Q: The target is eukaryotic translation initiation factor 2 subunit 2 from Nematoda: MREKNPDMATGEKKKFIMRPPQVLRVGTKKTAFANFAEICKSLKRTPKHLLAFLLAELGTSGSIDGNDQLIIKGRFQQKHIESVLRKYIKEYVTCHTCKSADTVLQKDTRLFFLQCETCGSRCSVATIKSGFQAVTTRRAQARAAAP

The starting binder is a nanobody, numbered sequentially rather than by an antibody scheme: QVQLVESGGGLVQAGGSLRLSCAVSGRTSGNIPVGWFRQAPGKEREFVATILWSNGNTLYADSVKGRFTISRDTAKNMVFLQMNSLKIEDTALYYCAVGDGRDGIFVGFPTAYEYWGQGTQVTVSS

Backbone model:
Amino acid sequence: MREKNPDMATGEKKKFIMRPPQVLRVGTKKTAFANFAEICKSLKRTPKHLLAFLLAELGTSGSIDGNDQLIIKGRFQQKHIESVLRKYIKEYVTCHTCKSADTVLQKDTRLFFLQCETCGSRCSVATIKSGFQAVTTRRAQARAAAP
Amino acid sequence: QVQLVESGGGLVQAGGSLRLSCAVSGRTSGNIPVGWFRQAPGKEREFVATILWSNGNTLYADSVKGRFTISRDTAKNMVFLQMNSLKIEDTALYYCAVGDGRDGIFVGFPTAYEYWGQGTQVTVSS
Repeated sequence: MREKNPDMATGEKKKFIMRPPQVLRVGTKKTAFANFAEICKSLKRTPKHLLAFLLAELGTSGSIDGNDQLIIKGRFQQKHIESVLRKYIKEYVTCHTCKSADTVLQKDTRLFFLQCETCGSRCSVATIKSGFQAVTTRRAQARAAAP
Repeated sequence: QVQLVESGGGLVQAGGSLRLSCAVSGRTSGNIPVGWFRQAPGKEREFVATILWSNGNTLYADSVKGRFTISRDTAKNMVFLQMNSLKIEDTALYYCAVGDGRDGIFVGFPTAYEYWGQGTQVTVSS
């Protein structure tokens, strides 16, 4: 266990440490994920993709406000958001081959692929599974359950 | 079981320095992270710095890099945070914490840490 954090500790190019989520109460029934946009940017993920995962895992709805904060219906503690973020990163951000977080998510018609920019590995990843309705009339969604 | 006791907090003028100490008691093994977090009123706990116990490798939050230095003394089971060039925004309750070494990129998350001290107050005045 000699050298896991040394490269991450230096903070050099392409080394990554996940920022903890900043979670605030909004009134009595809502939660703000205040640094949501900053986290999406650091992960190189669209807000839409991480948002879909978060809401599915938390079993709720939410929207991004004018300050780029995610407002979530329900009262959630920071530790709950941390848990969901850990799952998202391990499934959709961390390269399965070299464990680098320097990856991008690419859509090819029916599938999403995780493309590592450190080692070049490319693998398919699961579509986000949700019990919530997604209404779209202008495009087909490619996912394992349908074709 | 691990117990942590922080000390060294106090009142200091901006631009000044302060050294925090954390006594770690109990059995620790492996290359576990021992870190410092801080919490300002009305805010969540913020990652400050961590050191890996066995190899001494360090990690800093961007907001303190270059100003704070974490170190440890394995013979005395102590971890230290040297805080230089202190700013008013460094005012917070500072916590020492110990994790289990399994959290990789998540060592900035408070949930990566199982044992926590009581905290020591640092107040930076103008």

How does it sit?

A: All structures and outcomes here are computed, with no experimental confirmation. CDR3 dominates: F109 nestles between the target's M18–P21 loop and helical E82, L85 and R86. Binder I105 pairs backbones with target M18, F106 rests on M18, R86 and I89, and T111 hydrogen-bonds to E82 and R86. Outside CDR3, binder L59 meets target I17, and D62 forms a salt bridge with R19.

Q: What does the first trial, P110I in CDR3, do?

A: It is predicted to be advantageous and enters the parent sequence. Proline only grazes the target, whereas isoleucine, in a shifted pose, lies against target Q78 and K79 and hydrogen-bonds to E82 through its backbone. Proline lacks the necessary amide hydrogen, which may explain the gain.

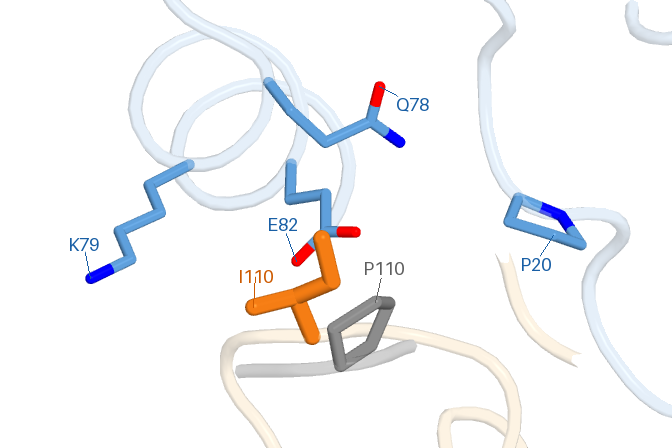
P110I, old side chain gray and new orange, with target P20, Q78, K79 and E82 in blue. Dashes in these pictures mark polar contacts in a single prediction; a bond that most other predictions lack is treated as absent in the text.

Q: And G108L/A112Q, in the same loop?

A: The pair comes out far behind in the prediction. The original residues just brush target P20 and R86, respectively, and the variant cannot be placed reliably. Leucine might crowd the loop, but either replacement could be responsible.

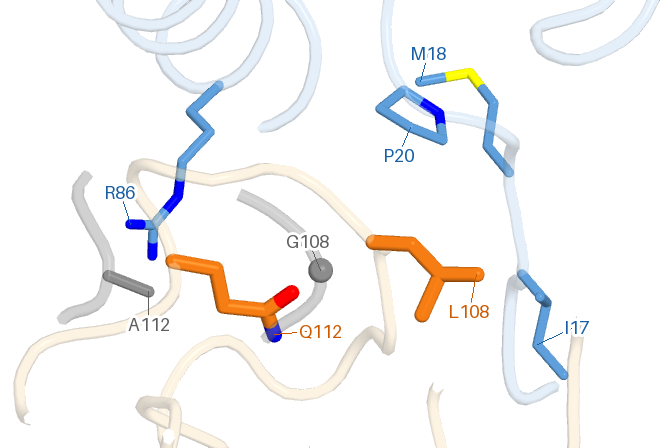
G108L/A112Q near target I17, M18, P20 and R86.

Q: What about T111D?

A: It is predicted to be severely damaging. The pose moves, and although aspartate forms a salt bridge with target R86, it loses threonine's packing against K79 and E82. It also puts negative charge beside E82, so repulsion probably contributes.

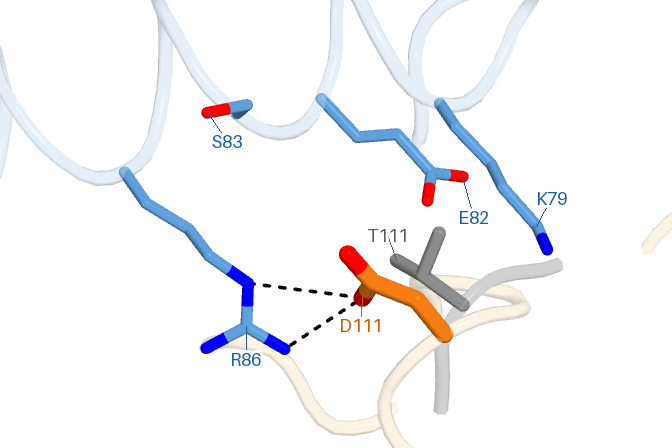
T111D with target K79, E82, S83 and R86.

Q: How does L52S/F109L, spanning CDR2 and CDR3, fare?

A: It falls far behind in the prediction, with no dependable pose. Binder L52 has no steady contact in the parent sequence, while F109 bridges the target's loop and helix, making the lost ring the likelier cause.

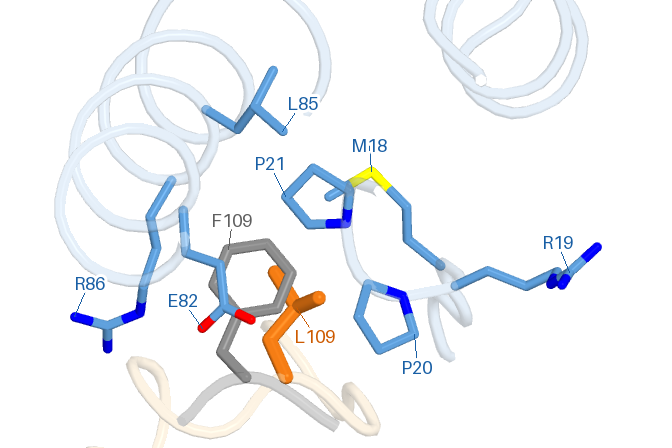
F109L amid target M18–P21, E82, L85 and R86.

Q: And I105F/I110P/T111S, all in CDR3?

A: This comes out behind in the prediction. In an altered pose, binder F105 keeps its backbone pairing and adds packing with target F16, T94 and A101. However, proline gives up its bond to target E82, and serine retains threonine's hydrogen bonds without its packing. Those losses may outweigh the gain.

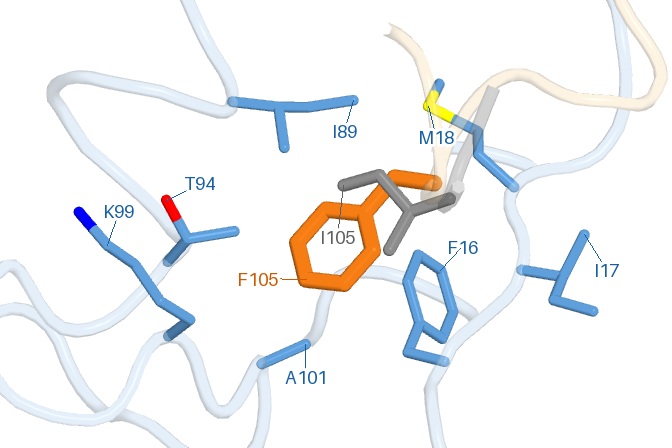
I105F beside target F16, M18, T94 and A101.

Q: What happens with D103N in CDR3?

A: It is predicted to be tolerated, with no real change, and is not kept. Aspartate only skims target R86 and K90 in the parent sequence. Asparagine hydrogen-bonds to R86 without evident benefit.

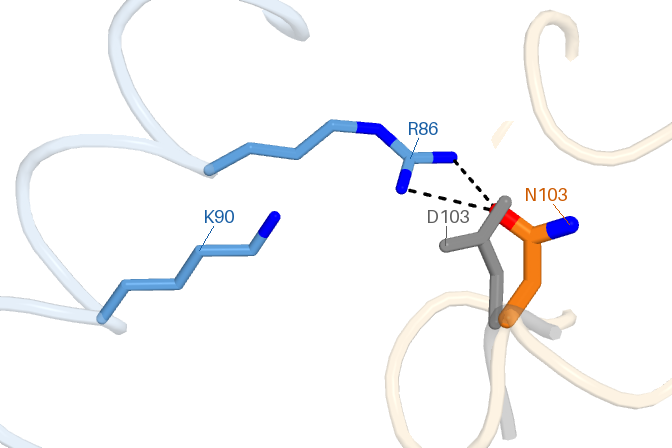
D103N near target R86 and K90.

Q: And F109H?

A: The prediction puts it far behind, without a trustworthy pose. Histidine is smaller and more polar than phenylalanine, and presumably suits the greasy patch of target M18, P20, P21 and L85 poorly.

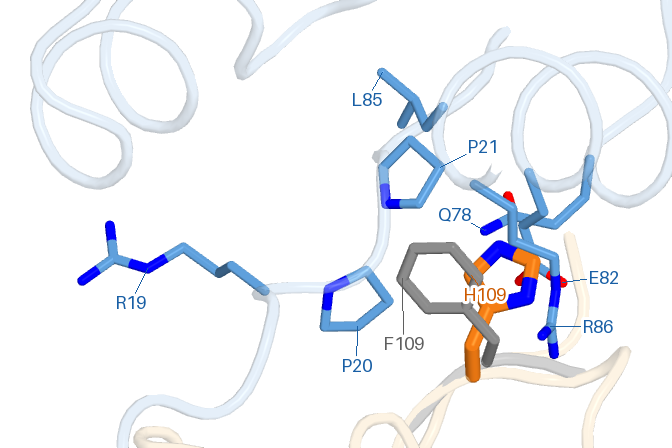
F109H overlaid on the earlier pose, with target P20, P21, E82, L85 and R86.

Q: What of N57I/G104S, in CDR2 and CDR3?

A: It comes out ahead in the prediction, and both replacements join the parent sequence. Binder position 57, previously without steady contact, now grazes target I17, while 104 brushes K15 as well as I17. Binder F106 stops packing against target M18. These contacts do not explain the improvement.

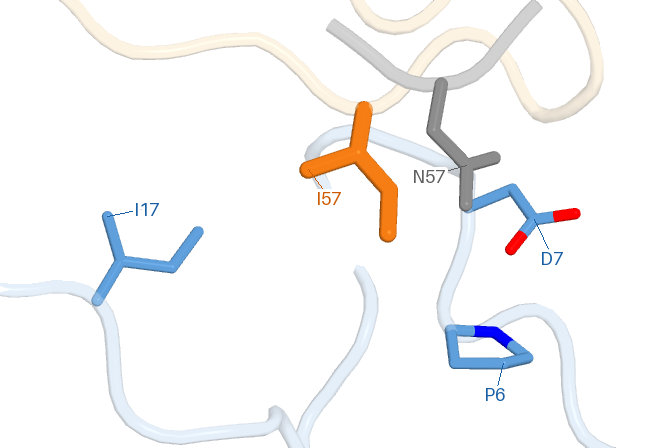
N57I near target P6, D7 and I17.

Q: And N55D/F106Y/A112Q, in those same loops?

A: This is predicted to be advantageous, and all three carry forward. Binder position 55 trades a glancing contact with target D7 for a salt bridge to K15, which binder I57 now leans on. Tyrosine preserves the packing against target R86 and I89, and glutamine hydrogen-bonds to R86, which alanine hardly reaches. No replacement earns sole credit, but A112Q's presence here casts suspicion on G108L in the earlier pair.

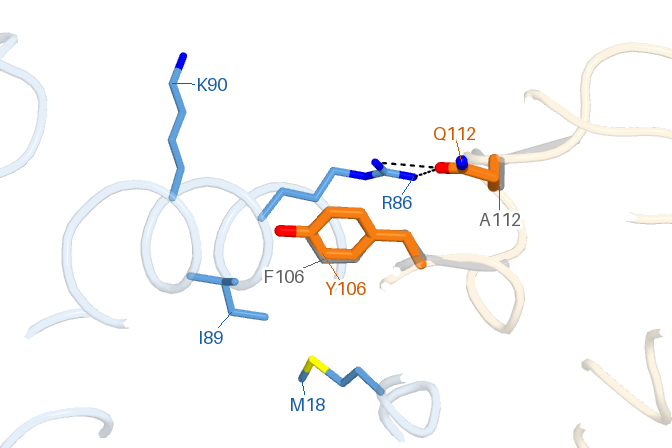
F106Y/A112Q with target M18, R86, I89 and K90.

Q: How about S104N/F109W/Q112L, within CDR3?

A: It is predicted to be highly damaging. Binder position 104 stays peripheral, and tryptophan keeps phenylalanine's contacts while adding hydrogen bonds to the target backbone at M18 and R19. Leucine loses glutamine's bond to target R86. That loss or tryptophan's bulk could matter, but the contacts give no clear explanation.

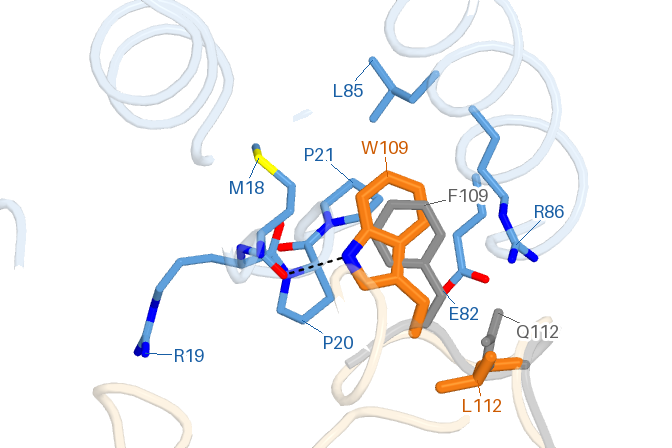
F109W/Q112L amid target M18–P21, E82, L85 and R86.

Q: And L52I/Y106E/I110V?

A: This trial comes out far behind in the prediction. Binder positions 52 and 110 keep their contacts, and glutamate adds a salt bridge to target R86. Yet the binder shifts, and its T111 loses the bond to R86. Removing the aromatic ring may be the cause, though this trial cannot isolate it.

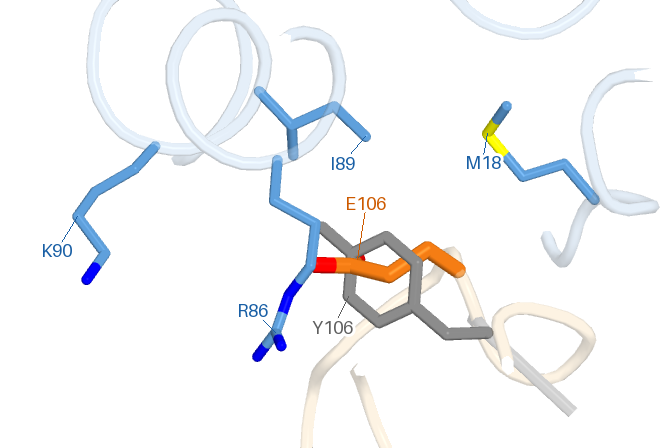
Y106E beside target M18, R86, I89 and K90.

Q: What does G108P do?

A: It is predicted to be severely damaging, leaving the placement uncertain. Glycine scarcely meets target P20, so, considering the leucine variant too, its small size or backbone freedom probably matters for the loop's shape.

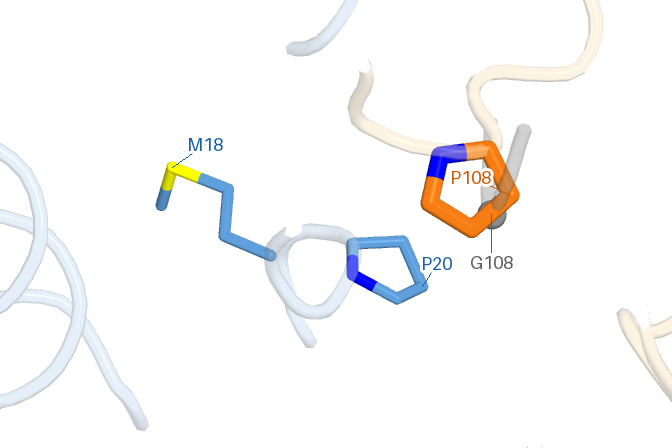
G108P near target M18 and P20.

Q: And L59V/I105L/T111E, across CDR2 and CDR3?

A: The prediction leaves it far behind, with no reliable pose. The replaced residues pack against target I17, F16 and K79, respectively. Glutamate may repel target E82, as suspected for aspartate, but the other replacements could contribute.

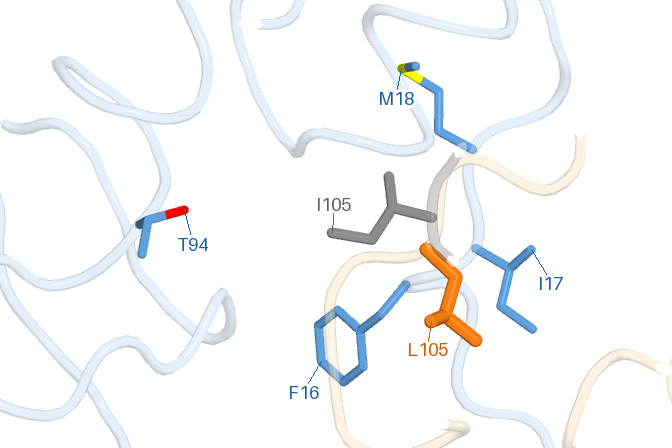
I105L with target F16, I17, M18 and T94.

Q: What about N31S/I110R/T111N, in CDR1 and CDR3?

A: It too is predicted to be highly damaging, and no convincing pose emerges. In the parent sequence, N31 merely grazes target K15, while I110 and T111 both bond to E82. Arginine near target K79 or the loss of threonine's hydroxyl might disrupt that arrangement.

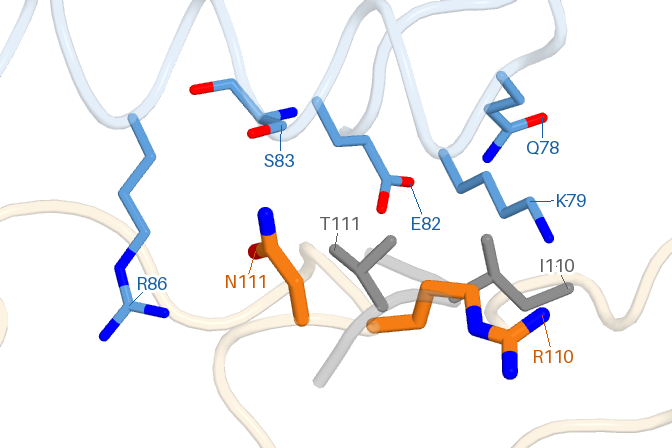
I110R/T111N beside target Q78, K79, E82 and R86.

Q: And Y106E alone?

A: It comes out far behind in the prediction. Tyrosine's packing against target R86 and I89 disappears, and in a shifted pose glutamate pairs backbones with target F16. Binder T111 again loses its side-chain bond to R86. The ring apparently helps seat CDR3 on the helix.

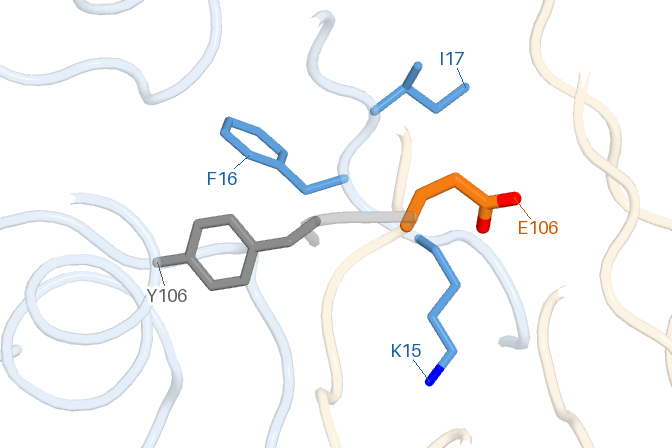
Y106E, with the old binder overlaid on the new pose, near target K15, F16 and I17.

Q: Which design is best overall?

A: N55D/N57I/G104S/F106Y/P110I/A112Q comes out far ahead of the start in the prediction, with a confidently modelled interface: QVQLVESGGGLVQAGGSLRLSCAVSGRTSGNIPVGWFRQAPGKEREFVATILWSDGITLYADSVKGRFTISRDTAKNMVFLQMNSLKIEDTALYYCAVGDGRDSIYVGFITQYEYWGQGTQVTVSS

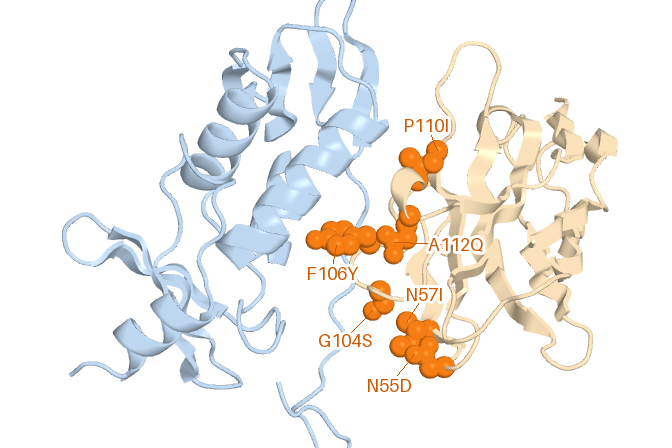
The final complex, target pale blue and binder pale orange, with replaced side chains as orange spheres.

Q: What does this target want from a binder?

A: The predictions favor a CDR3 spanning the target's loop and helix, with phenylalanine at 109 between them, an aromatic ring at 106 against target R86 and I89, and glycine at 108. They favor isoleucine at 110 offering its backbone to target E82, threonine at 111 bonding to E82 and R86, and I105 pairing backbones with target M18. Binder D55 and I57 beside target K15, and Q112 beside R86, look useful, though their support comes only from combined replacements.

They disfavor acidic residues at binder 106 or 111, even where a salt bridge forms, and proline at 108 or 110. Every variant replacing F109 also falls far behind, although only histidine is tried alone.